Researcher: The target is a calcineurin-like phosphoesterase domain-containing protein from Bacteroidota.

Target sequence: MPFTILHLSDLHGNTNFLTQWEGNTLRPDVTVLTGDITHFGEEKEAKETLDALRTLFPNILALHGNCDKSGAEQFLISQNISLHRRFHVLNEIVFLGVGGSLPCPGKTPTEYSEKDFEAWLTETYENAGKPGKFVLVTHQPPYGTSTDKAMKLIHTGSRAIREFVEHTQPLLCLCGHIHESVATDRIGKTILINPGPFRQGHFAYITLNNDEQIDIILK

Starting minibinder: DEDAAEILAKAEAAVAEIFAAFGDFGGVEVEPLDPDDPYRLRAYVPATGRTWIFDAKEMRLWFDEQ

The predicted pose of the binder on its target:
Amino acid sequence: MPFTILHLSDLHGNTNFLTQWEGNTLRPDVTVLTGDITHFGEEKEAKETLDALRTLFPNILALHGNCDKSGAEQFLISQNISLHRRFHVLNEIVFLGVGGSLPCPGKTPTEYSEKDFEAWLTETYENAGKPGKFVLVTHQPPYGTSTDKAMKLIHTGSRAIREFVEHTQPLLCLCGHIHESVATDRIGKTILINPGPFRQGHFAYITLNNDEQIDIILK
Amino acid sequence: DEDAAEILAKAEAAVAEIFAAFGDFGGVEVEPLDPDDPYRLRAYVPATGRTWIFDAKEMRLWFDEQ
Repeated sequence: MPFTILHLSDLHGNTNFLTQWEGNTLRPDVTVLTGDITHFGEEKEAKETLDALRTLFPNILALHGNCDKSGAEQFLISQNISLHRRFHVLNEIVFLGVGGSLPCPGKTPTEYSEKDFEAWLTETYENAGKPGKFVLVTHQPPYGTSTDKAMKLIHTGSRAIREFVEHTQPLLCLCGHIHESVATDRIGKTILINPGPFRQGHFAYITLNNDEQIDIILK
Repeated sequence: DEDAAEILAKAEAAVAEIFAAFGDFGGVEVEPLDPDDPYRLRAYVPATGRTWIFDAKEMRLWFDEQ
């Protein structure tokens, strides 16, 4: 049976496009949220957003973005859905990742260094048993692809995340953060996806087929 | 051939456009960093106190706090 992933990102507390989903026949096996679930929100805002999503998508894995405050991050942990420095296994596929972003020009609640990303990804990958097949989930994109461009000119992604992808070659790298970089790309065999902000109706629908074929609908 | 004032004005506009992709930042001030290289610039955001180095020839921008 194919395994299906709905990839949403950068909701910033806005789930208005769910009303347009009601006519959609797509029913994913898992929904992965790649950060900025809230806009400078805490537990309450995270809960409200997740409650709305769960009316259609009962199986959620998530991590916080840079616009999610610590209460929002703690809420994801309390729901046992956080991928930040954690791994989950679904359908024999490991999901693991890191939340937050590199420093932004306007200060945001949850920003980390390249050294943090390097240490945490290494630690989490090892704790998961150095899986041969896995899905990497981040908010910050890897450096130097179509997923991390500002103004289509300047790469703003993480070098630590890029190096991790180069060395470990996950099946997918699901990311977000850079709203204008609605794209797919590759690092080696790894397919990278930035779906764009769900608050603007963007999403990706991913099908992992039995023959290692990966089909992506990017809307 | 560009002079230093023209390089500076173009760099400030470019950095401001790049930063706008990350949301409201309150403005940026760009100034020369290296007297021997007019393309090497410091970009400062007063609202947050954060600084980047911008290489306007190579179009590279990185956070200046290591």

Modeller: All structures and binding effects here are computed, and none is measured.

Researcher: What does R50A do, in the binder's third strand?

Modeller: It ranks worse than the starting design. Arg50 hydrogen-bonds to the backbone of target Cys104, touches Lys107 and forms a salt bridge with Glu111. Alanine offers neither reach nor charge, and the mutant cannot be placed reliably.

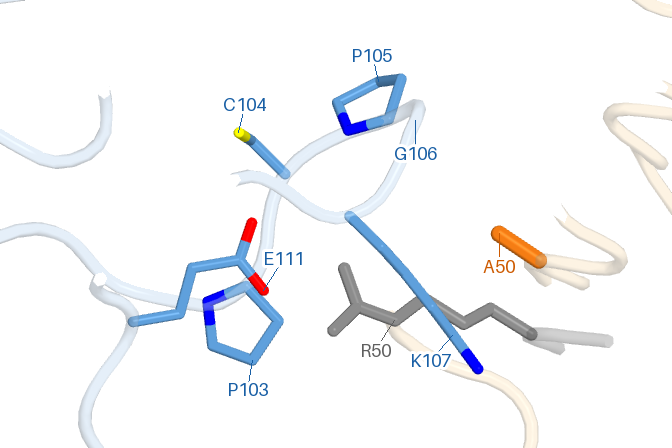
R50A beside target residues Pro103 to Lys107 and Glu111, with the old side chain gray, the new one orange and the target blue. Throughout, dashed lines are the polar contacts of just the one model drawn; the text goes by what most predictions agree on, which may be fewer bonds.

Researcher: What about F19L in the first helix, with W52V in the third strand?

Modeller: Predicted binding is greatly reduced, leaving no dependable placement. Both original rings rest against target Pro105, and Trp52 also meets Cys104. Smaller side chains probably cover this loop poorly, though either mutation could be responsible.

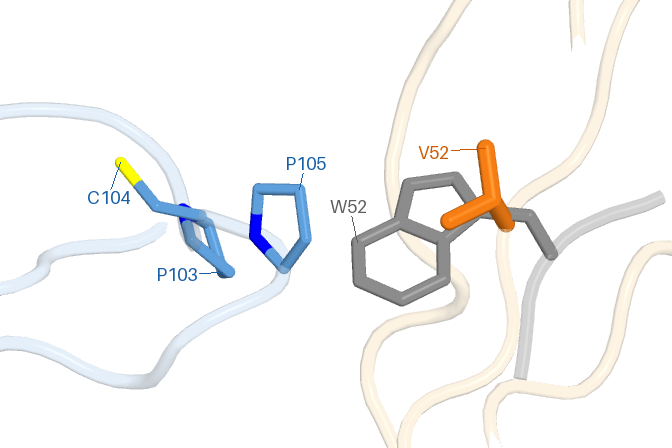
W52V with target Pro103, Cys104 and Pro105.

Researcher: And F25W, in the loop after that helix?

Modeller: Predicted binding is essentially unchanged. Tryptophan keeps phenylalanine's contact with target Pro105 and adds Gly106. Gains elsewhere, including a backbone hydrogen bond from binder Met59 to target His155, may be offset by losses at binder Phe22 and Thr48. The mutation is not kept.

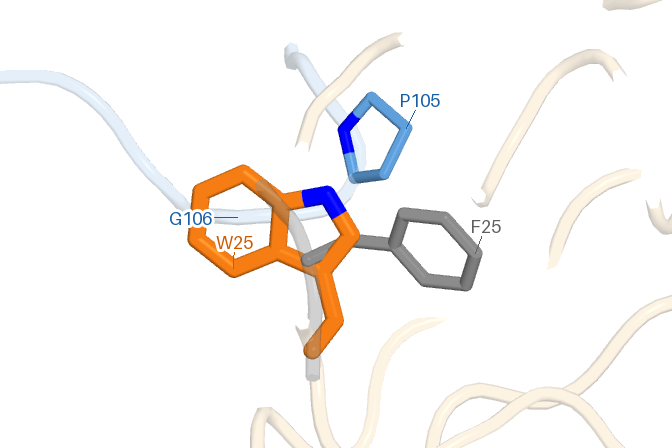
F25W with target Pro105 and Gly106.

Researcher: How does A21E fare, in the first helix?

Modeller: It ranks better and becomes the best design so far. Alanine only grazes target Ala150 and Glu180, while glutamate brings a like charge near Glu180, normally a liability. Elsewhere, binder Phe54 gains target Ile154, and binder Met59 gains Leu153 and the His155 bond, while the binder's Phe22 and Thr48 lose contacts. F25W shows similar shifts without benefit, so the contacts leave this gain unexplained.

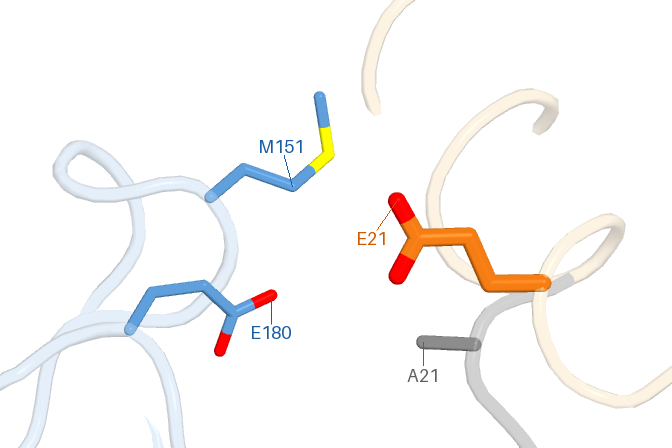
A21E with target Met151 and Glu180, the old binder overlaid on the new pose.

Researcher: Suppose F54E and F63L go into the third and fourth strands?

Modeller: The modelled interface deteriorates sharply, and the binder's position becomes uncertain. Phe54 lies against target Ile154, and Phe63 against Pro103. A charge beside isoleucine and a lost ring beside proline could each be costly, but their effects cannot be separated.

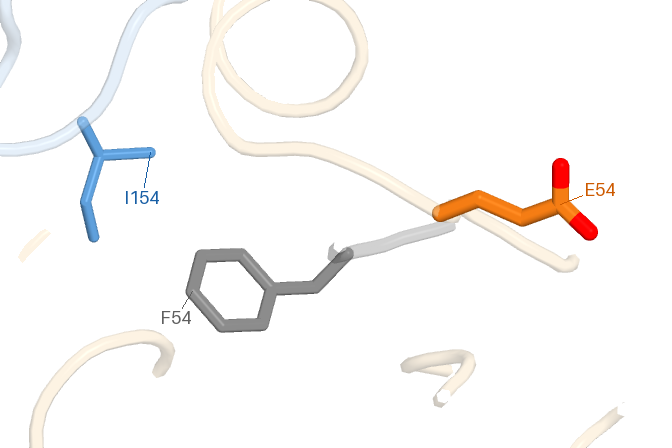
F54E with target Ile154, the mutant overlaid on the earlier pose.

Researcher: What about I18V in the first helix, with D24Y in the following loop?

Modeller: The pair is predicted to strengthen binding greatly, and both carry forward. Val18 keeps isoleucine's contacts with target Met151 and Ile154 and adds Ala150. Asp24 has no consistent partner, whereas tyrosine lies against target Pro105 and Gly106, a surface suited to a flat ring. Binder Glu21 also gains a hydrogen bond to the backbone of target Met151. Neither mutation can be credited alone.

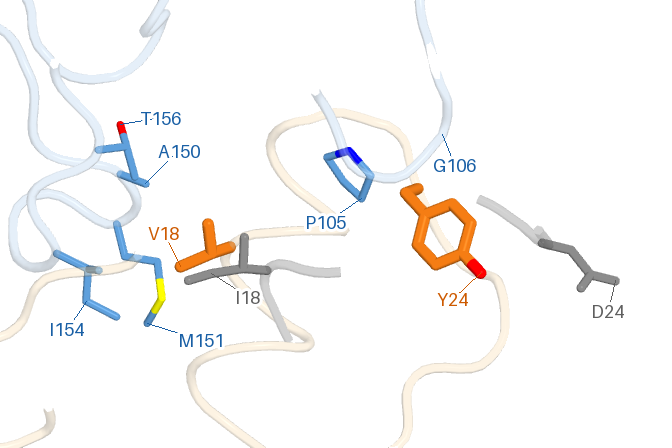
I18V and D24Y with target Pro105, Gly106, Ala150, Met151, Ile154 and Thr156.

Researcher: How does T48I compare, in the loop before the third strand?

Modeller: It ranks worse than the best design so far. Threonine touches target Lys107, and isoleucine keeps that contact while adding Pro105. The contacts do not explain the decline, though a small polar residue may suit this spot better.

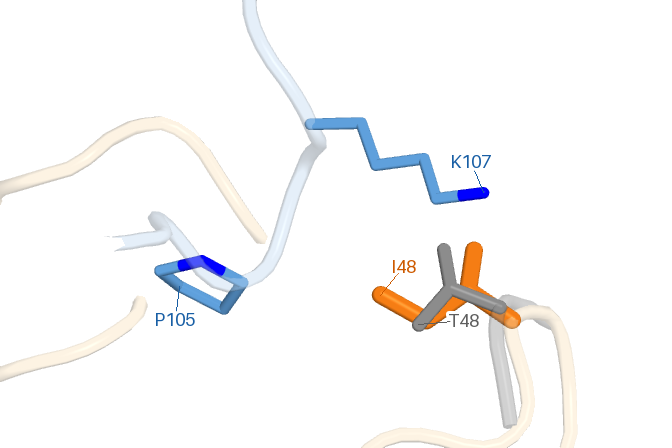
T48I with target Pro105 and Lys107.

Researcher: What happens with W52F?

Modeller: The modelled interface improves, so Phe52 is kept. Like tryptophan, it meets target Cys104 and Pro105. Binder Val45 now reaches Pro105, and the binder's Thr48 and Glu21 hydrogen-bond to the backbones of target Pro105 and Glu180, respectively. The smaller ring may let its neighbours settle closer while preserving aromatic cover that valine would lack.

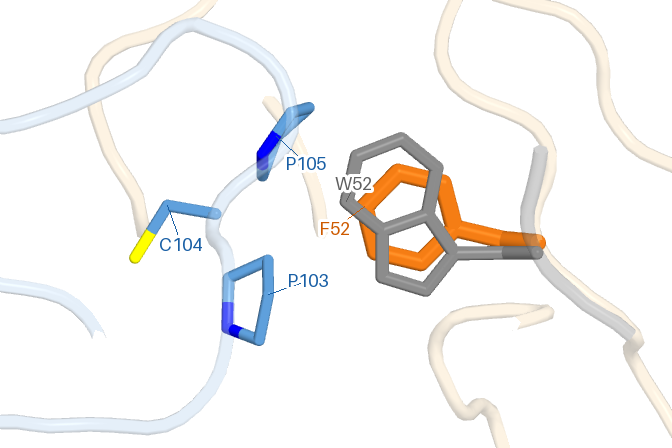
W52F with target Pro103, Cys104 and Pro105.

Researcher: And next door, T51A?

Modeller: It ranks about level and is not adopted. Neither side chain engages the target consistently, and a new contact between binder Phe52 and target Pro103 brings no clear benefit.

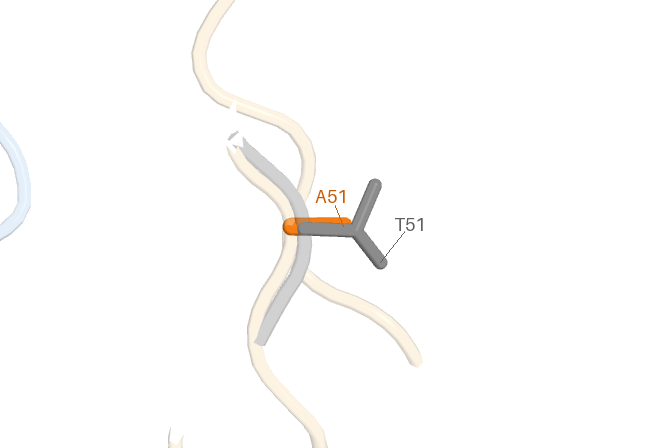
T51A, with no target residue close enough to draw.

Researcher: What about T48G, with L61I in the fourth strand?

Modeller: Together they are computed to be unfavorable. Thr48 hydrogen-bonds to the backbone of target Pro105 and touches Gly106 and Lys107, while glycine merely brushes Lys107. Ile61 retains leucine's backbone bond with target His155 and adds Ile154. Losing threonine is a plausible cause, but this mutant does not isolate it.

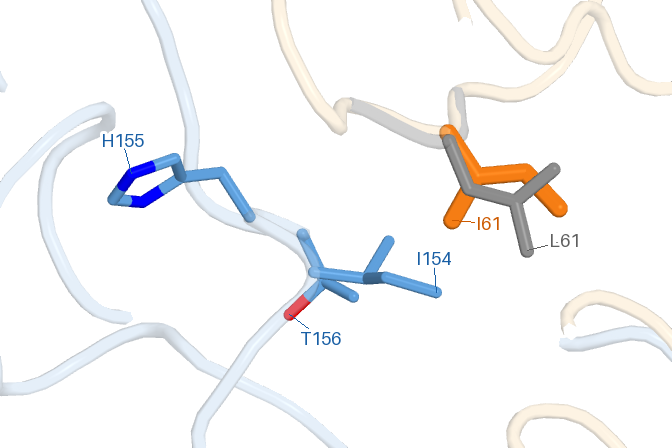
L61I with target Ile154, His155 and Thr156.

Researcher: How does F19Y do?

Modeller: Predicted binding is reduced. Both rings contact target Pro105, so the contacts offer no explanation. Tyrosine's hydroxyl may be awkward to accommodate in a nonpolar spot.

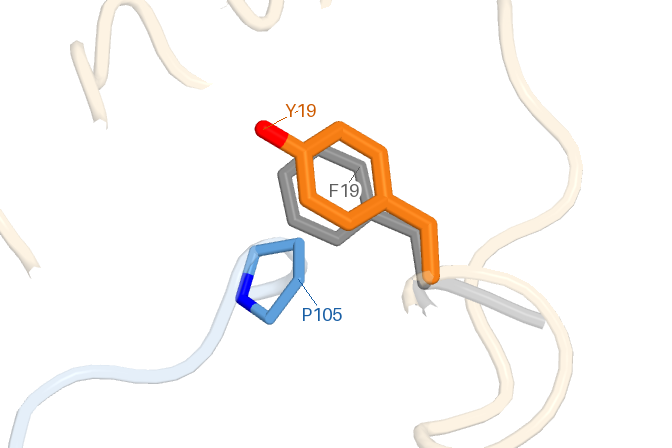
F19Y with target Pro105.

Researcher: And D1S, at the binder's amino terminus?

Modeller: Predicted binding is about the same, and Asp1 stays. Neither aspartate nor serine has a lasting contact with the target, so this charge seems to matter little.

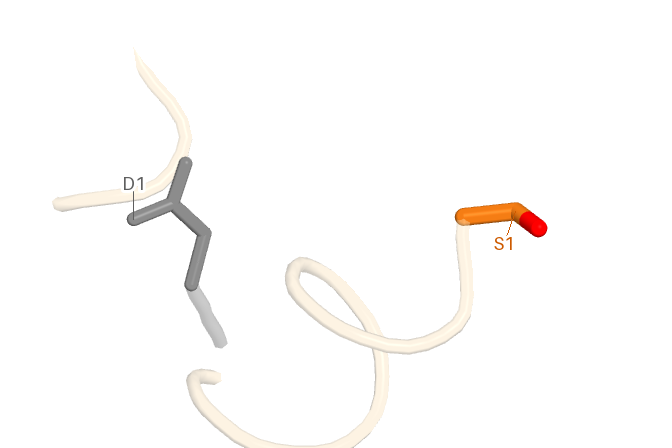
D1S, with the old binder overlaid on the new pose and no target residue close enough to draw.

Researcher: What does F22I do, in the first helix?

Modeller: It is predicted to weaken binding. Phe22 spans target Pro105, Thr156, His177 and Ile178, whereas isoleucine reaches only Pro105. Binder Glu21 also loses its bond to the backbone of target Glu180. The ring's reach appears to matter beyond simple hydrophobicity.

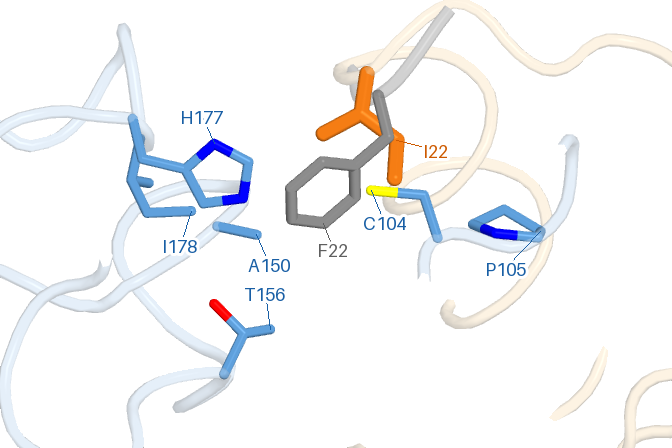
F22I with target Cys104, Pro105, Ala150, Thr156, His177 and Ile178.

Researcher: What about E2L near the terminus, with M59L in the fourth strand?

Modeller: This mutant ranks far worse, with no trustworthy bound arrangement. Glu2 has no regular target partner, while Met59 nestles against target Leu153 and Ile154 and pairs its backbone with His155. Branched leucine may fit less well than flexible methionine, although E2L could contribute too.

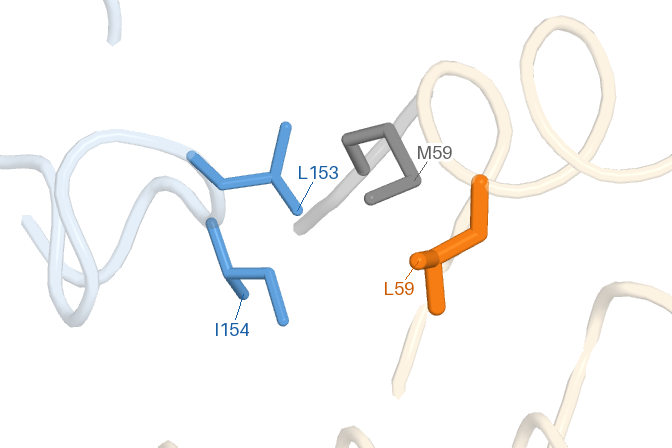
M59L with target Leu153 and Ile154, the mutant overlaid on the earlier pose.

Researcher: And R50I?

Modeller: It is computed to be strongly unfavorable, and where the binder sits becomes unclear. Arg50 touches target Pro103 and Lys107, bonds to the Cys104 backbone and pairs with Glu111. Isoleucine, like alanine, cannot supply those polar interactions, which suggests that nonpolar bulk is no substitute.

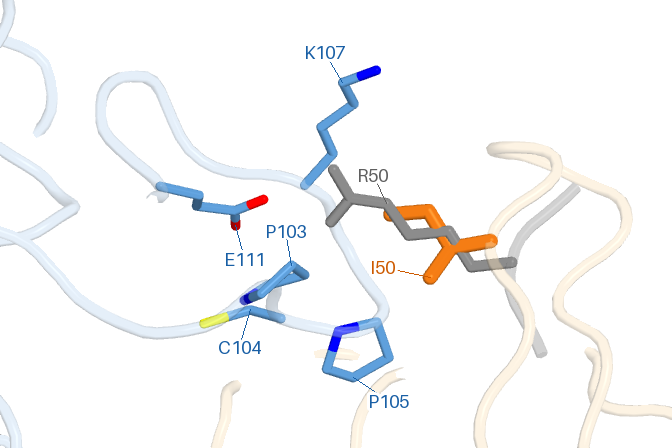
R50I with target Pro103, Cys104, Pro105, Lys107 and Glu111.

Researcher: Which design is best overall?

Modeller: The one carrying I18V, A21E, D24Y and W52F. It ranks far better than the start, and its interface is predicted with confidence.

Final sequence: DEDAAEILAKAEAAVAEVFAEFGYFGGVEVEPLDPDDPYRLRAYVPATGRTFIFDAKEMRLWFDEQ

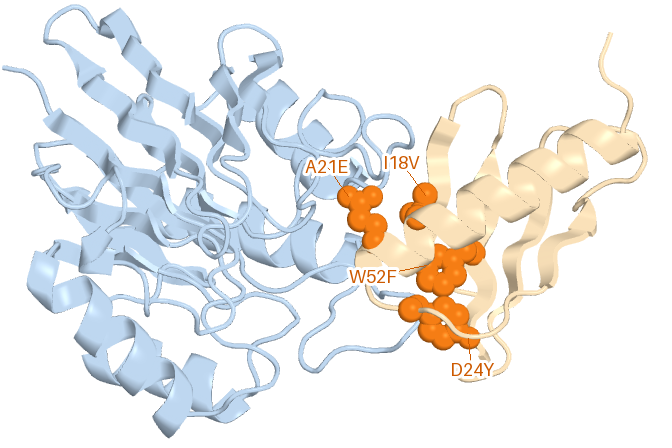
The final complex, with the target pale blue, the binder pale orange and the changed side chains as orange spheres.

Researcher: What does this target want from a binder?

Modeller: The predictions favor aromatic cover of the target loop around Pro105, with phenylalanine at binder positions 19, 22 and 52. Binder Tyr24 and Phe63 extend that cover, though neither is tested alone. Along the same loop, they favor binder Arg50 for its backbone bond and salt bridge, and small, polar Thr48.

Across target Ala150 to His155, the best design uses nonpolar Val18, Phe54 and Met59, with backbone hydrogen bonds from positions 59 and 61. Binder Glu21 is favored despite the nearby like charge, perhaps helped by the bonds it eventually makes to the target backbone.

The predictions argue against nonpolar replacements for binder Arg50, isoleucine at 22 or 48, and tyrosine at 19. Paired mutations also suggest caution about removing rings, putting charge at 54 or replacing Met59. Extra contacts alone do not guarantee better predicted binding.